The target is a branched-chain acyl-CoA dehydrogenase from Pseudomonadota.

Target sequence: MDFSLTDDQRAFIQVAEQFAQDKLAPHAAEWDANQHFPKDVLREAGEMGFLSLYVPQSEGGLGLSRLDASLVFEQLAMGCTSTTAFMTIHNMVSWMIARFATESAKATFCPRLLSGEWLASYCLTEPNAGSDAASLTTSARREGDNYRINGAKVFISGAGATDVLLVMARCQDDKKKDKCITLLSSC

Starting minibinder sequence: HVTVTPYFDDDGEPIAEIEWRGKRFVFSPDDDNVLFERDGDWYFFDIFADDPDDNGFQVVLIRRGDRLFLLRILIQDADGNVYMFYGNPSDYQ

All structures and binding effects described here are computed predictions rather than measurements.

## Candidate 1: G56L

Does G56L compromise binding relative to the starting design? No, it is a predicted improvement. Glycine at this position in binder strand 6 only grazes the target's Y122 and L124, whereas leucine packs against the target's M92 and Y122. The added hydrophobic side chain probably fills space that glycine leaves empty. This candidate becomes the working design.

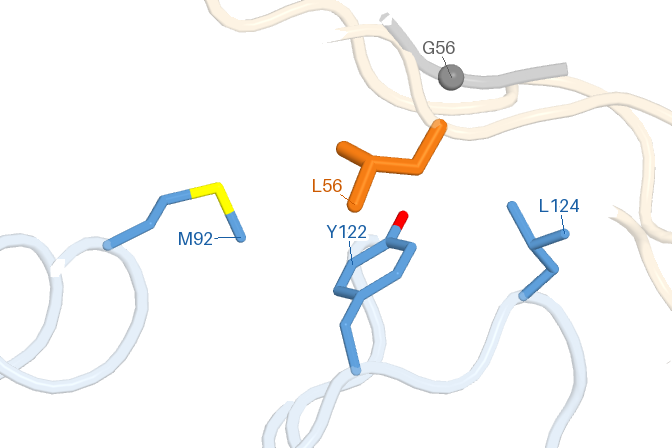
G56L is shown with the old residue in gray, the new side chain in orange, and target residues M92, Y122 and L124 in blue. Each close-up shows one of several predicted models, with close polar atoms joined by dashes; the text follows the consensus of the predictions, so the two can differ.

## Candidate 2: V82L

Would the binder bind better or worse after V82L? Better, according to the prediction. In binder strand 8, valine rests against the target's I89. Leucine keeps that contact and also reaches A85 and F86, so its extra length seems to cover more of this nonpolar helical surface. V82L is carried forward.

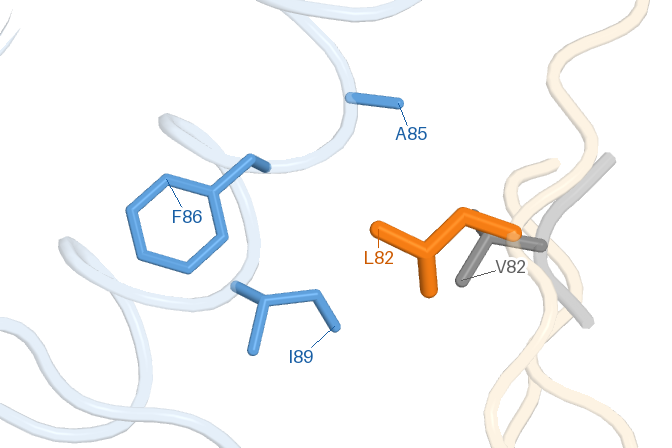
V82L is shown beside target residues A85, F86 and I89.

## Candidate 3: L56E/R64Q

Is L56E/R64Q likely to strengthen binding? No, it is predicted to weaken it greatly. Both positions lie in binder strand 6, where L56 sits against the target's M92 and Y122 and R64 only brushes the target's M1. The mutant cannot be placed on the target with confidence, so its contacts are unknown. Forcing a charge into a hydrophobic patch is a plausible cause, but neither mutation is tested alone. Both are discarded.

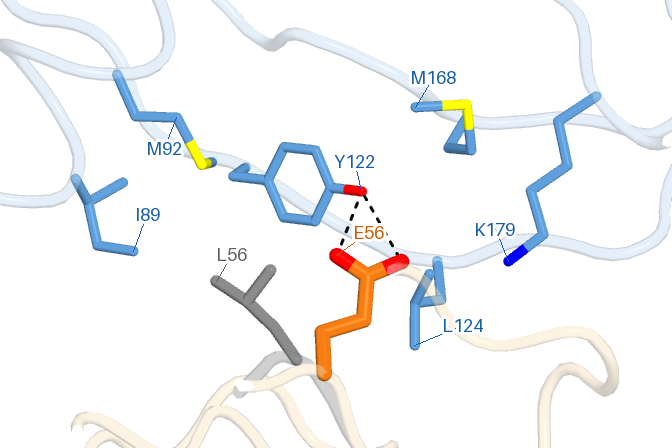
L56E is shown among target residues including I89, M92, Y122 and L124.

## Candidate 4: M84G

Does M84G compromise binding relative to the working design? Yes, predicted binding is far worse. The methionine in binder strand 8 lies against the target's T84 and A85, while glycine makes no lasting contact. The binder shifts, and a new hydrogen bond from its Q58 to the target's T88 does not make up the loss. Glycine probably leaves a gap and may also loosen the strand. The binder keeps M84.

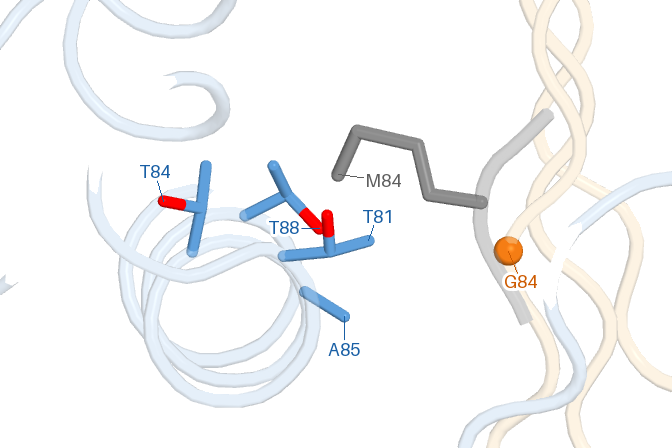
M84G is shown with target residues T81, T84, A85 and T88.

## Candidate 5: Y86F

Would binding be better or worse after Y86F? It is computed to be better. Tyrosine in binder strand 8 contacts the target's A77, and phenylalanine contacts both E74 and A77. The binder's M84 also gains packing against the target's T88. Removing the hydroxyl may let the ring settle against the helix without the cost of burying a polar group. Y86F joins the working design.

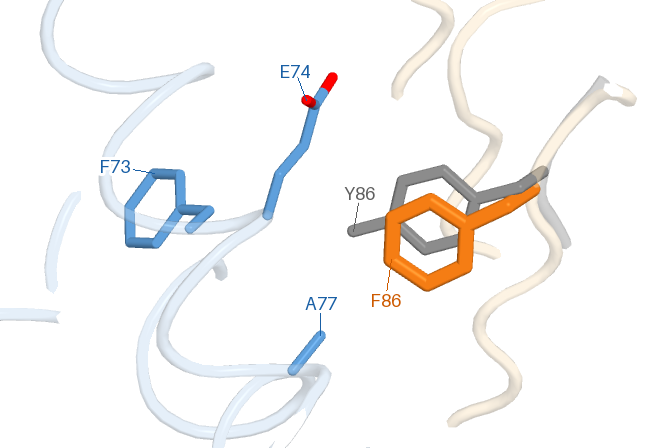
Y86F is shown next to target residues F73, E74 and A77.

## Candidate 6: L35I/D39Q

Is L35I/D39Q likely to strengthen binding? No, it is expected to be neutral. In binder strand 4, L35 touches the target's W95, and isoleucine touches both W95 and F100. Further along, D39 rests on the target's L67, while glutamine forms hydrogen bonds to the backbone of R66 and L67. These new contacts bring no clear gain, perhaps because the effects are small or cancel. Neither mutation is kept.

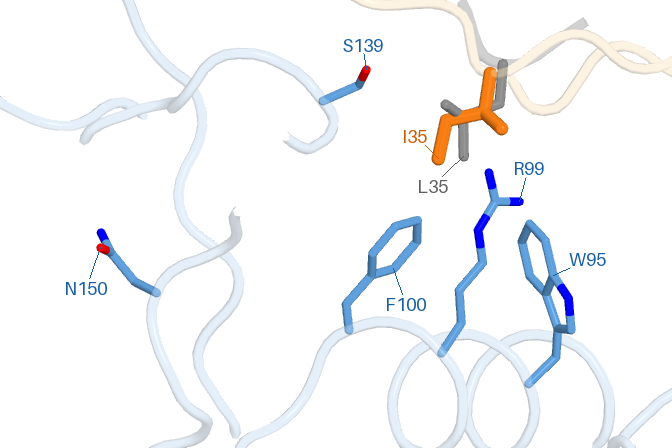
L35I is shown with target residues including W95, R99 and F100.

## Candidate 7: D39E/L71R

Does D39E/L71R compromise binding? No, the modelled binding improves. Where the binder's D39 only packs against the target's L67, the longer glutamate lies along S65, R66 and L67, hydrogen bonding to S65 and to the backbone of the other two. In binder strand 7, L71 scarcely reaches the target's E74, whereas arginine forms a salt bridge with it.

Both changes make chemical sense: backbone amides near the start of a helix suit a carboxylate, and an acidic side chain suits arginine. Because they arrive together, neither can take the credit alone. Both enter the working design.

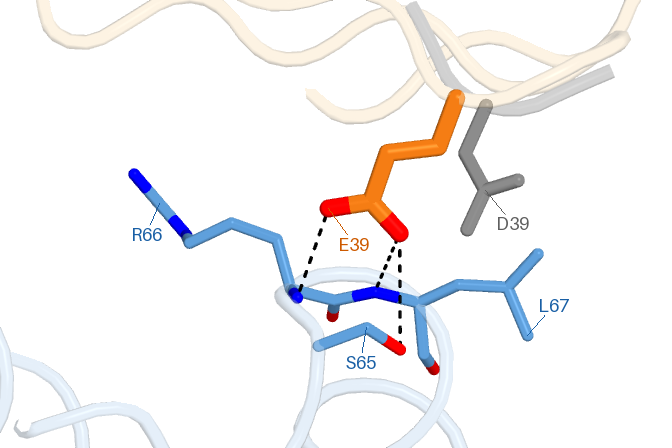
D39E is shown beside target residues S65, R66 and L67.

## Candidate 8: A49F

Would the binder bind better or worse after A49F? Neither, the prediction is similar. Alanine in this binder loop only skims the target's L124, and the much larger phenylalanine does no more. Hydrophobic bulk seems to offer little unless it finds a surface to cover. The binder keeps A49.

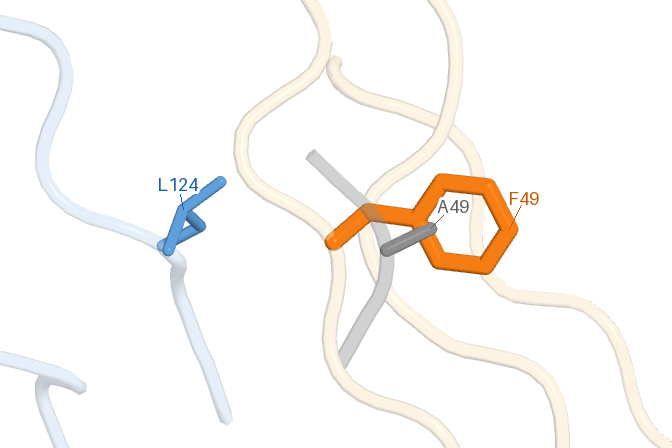
A49F is shown near target residue L124.

## Candidate 9: Q58M

Is Q58M likely to strengthen binding? No, the computed effect is about neutral. Glutamine in binder strand 6 already leans on the target's M92. Methionine adds contact with the target's T88, but the binder's M84 loses its own contact with that residue, so the mutation may simply trade one interaction for another. The working design is unchanged.

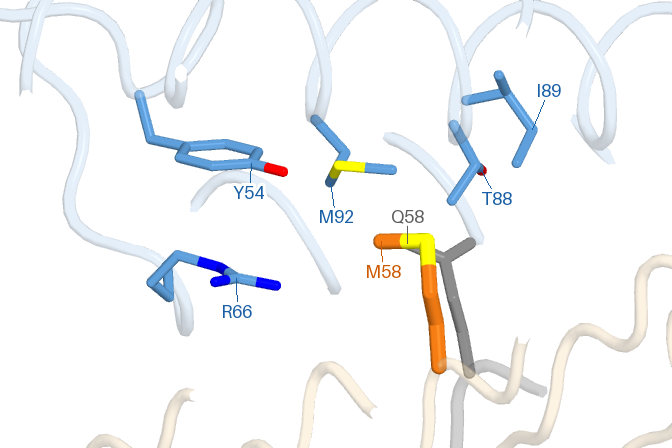
Q58M is shown among target residues including T88, I89 and M92.

## Candidate 10: D32H

Does D32H compromise binding relative to the working design? No, it is predicted to match it. Neither aspartate nor histidine in this binder loop holds a stable contact with the target, which probably explains why removing the negative charge matters so little. D32H is set aside.

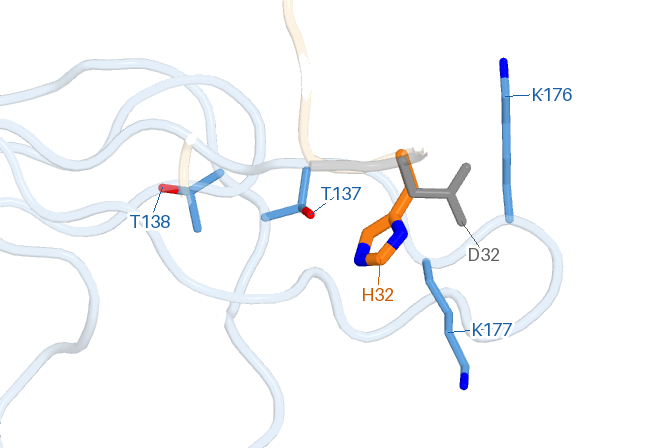
D32H is shown with target residues T137, T138, K176 and K177.

## Candidate 11: N33L

Would binding be better or worse after N33L? Neither, it is expected to stay about the same. Asparagine in the same binder loop has no consistent partner on the target, and leucine merely grazes the target's K179. So light a touch probably buries little of the new side chain. The binder retains N33.

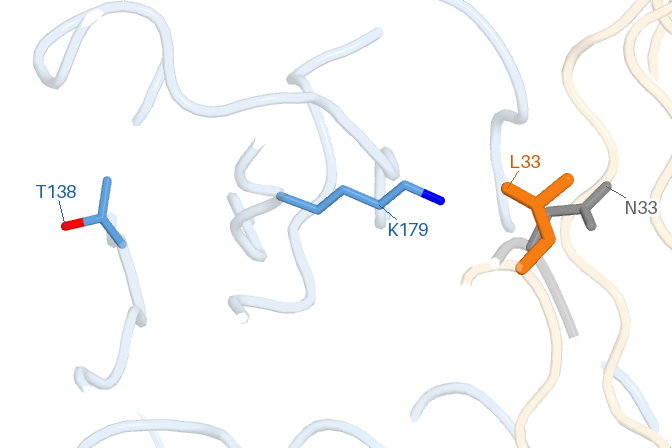
N33L is shown near target residues T138 and K179.

## Candidate 12: E39Q/F48Y

Is E39Q/F48Y likely to strengthen binding? No, it weakens predicted binding. Glutamine at binder position 39 still contacts the target's L67 and hydrogen bonds to its backbone, but loses glutamate's interactions with S65 and R66. The salt bridge from the binder's E37 to the target's R99 also disappears. In binder strand 5, tyrosine meets the same target residues as F48: M92, M96, Y122 and M168.

The cost could come from the thinner polar network, from placing a hydroxyl in a largely nonpolar pocket, or from both. Neither mutation is carried forward.

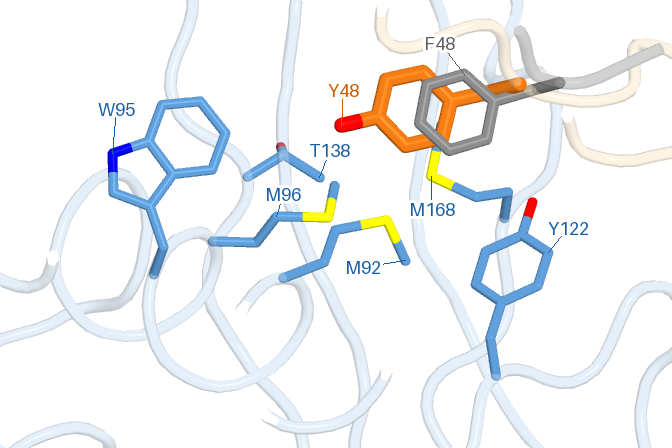
F48Y is shown among target residues including M92, M96, Y122 and M168.

## Candidate 13: R71M

Does R71M compromise binding? No, the modelled binding is comparable. The binder gives up its salt bridge to the target's E74, and methionine instead packs against the target's S70 and E74. The binder's M84 also loses touch with the target's T88. The salt bridge therefore appears replaceable, perhaps because the new packing compensates. With no clear gain, the working design keeps R71.

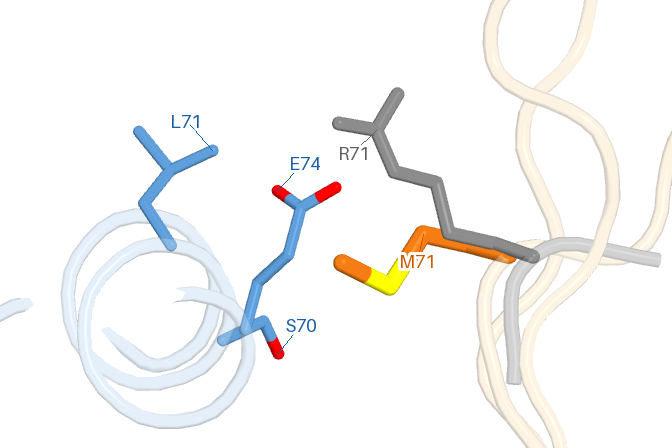
R71M is shown beside target residues S70, L71 and E74.

## Candidate 14: N33T

Would the binder bind better or worse after N33T? Neither, the computed result is similar. Threonine, like asparagine, makes no persistent target contact from this binder loop. Together with N33L, this suggests that the position contributes little to the interface. The mutation is not adopted.

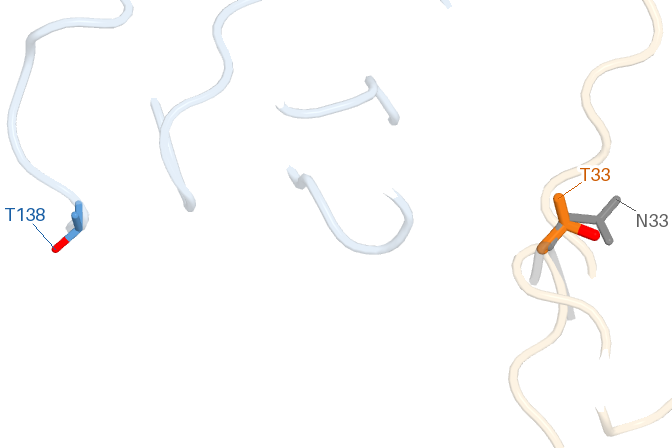
N33T is shown with target residue T138.

## Candidate 15: Q58L

Is Q58L likely to strengthen binding? No, it is predicted to make little difference. Leucine in binder strand 6 rests against the target's M92, as glutamine does. The target's T88 gains contact with the binder's L74 but loses it with the binder's M84. As with Q58M, a more hydrophobic side chain seems to redistribute packing without improving it, and Q58 stays.

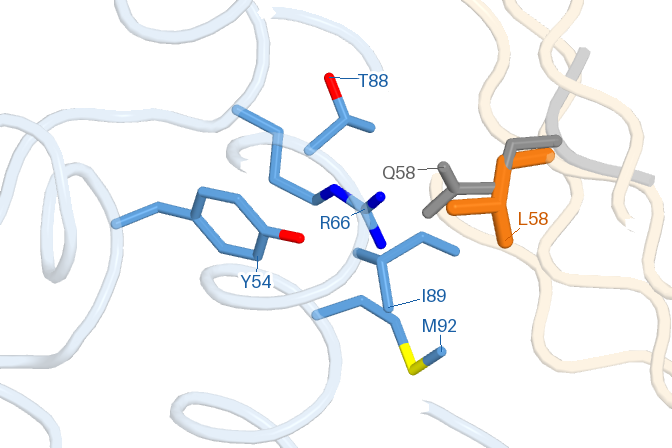
Q58L is shown among target residues including T88, I89 and M92.

## What the predictions favor

The best design overall is candidate 7, which carries D39E/G56L/L71R/V82L/Y86F relative to the start. It is predicted to bind far better than the starting design, and its interface is modelled with confidence.

Final sequence: HVTVTPYFDDDGEPIAEIEWRGKRFVFSPDDDNVLFEREGDWYFFDIFADDPDDNLFQVVLIRRGDRLFLRRILIQDADGNLYMFFGNPSDYQ

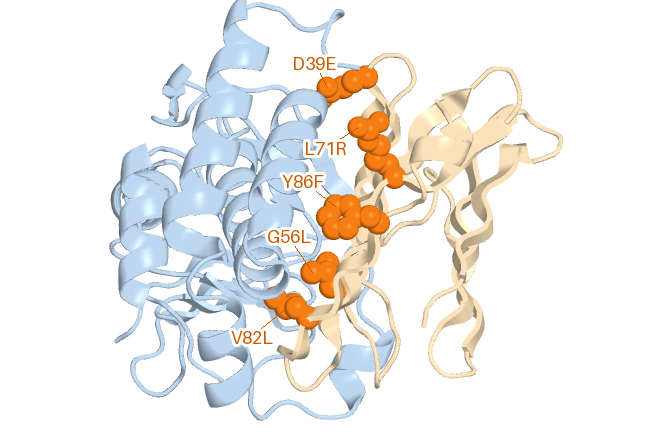
The whole final complex is shown with the target in pale blue, the binder in pale orange, and side chains that differ from the start as orange spheres.

The predictions favor a binder sheet that lays hydrophobic side chains over the target's helices and nearby strand. The binder's F48 and L56 cover the patch around the target's M92 and Y122, while its L74, L82 and M84 cover the target surface from T81 to I89. Leucine is preferred to glycine at binder position 56 and to valine at 82, and phenylalanine to tyrosine at 86. The binder's L35 adds nonpolar contact with the target's W95 and F100, and its aromatic W42 and F44, never varied here, sit against the target's L67.

Around this core, the predictions favor well-matched polar groups. Glutamate at binder position 39, facing the target's S65 to L67, is favored in combination with arginine or methionine at binder position 71, facing the target's E74. The modelled interface also has salt bridges from the binder's E37 and D46 to the target's R99 and R66, and hydrogen bonds from the binder's R72 and Q76 to the target's S70 and Y122 backbone, though none is tested on its own.

The changes to avoid are stripping the side chain from binder position 84 and the pairs L56E/R64Q and E39Q/F48Y, which may bury polar groups or disrupt hydrogen bonds. Little predicted gain comes from L35I/D39Q, from making binder position 58 more hydrophobic, or from the mutations tried at binder loop positions 32, 33 and 49, which hardly reach the target.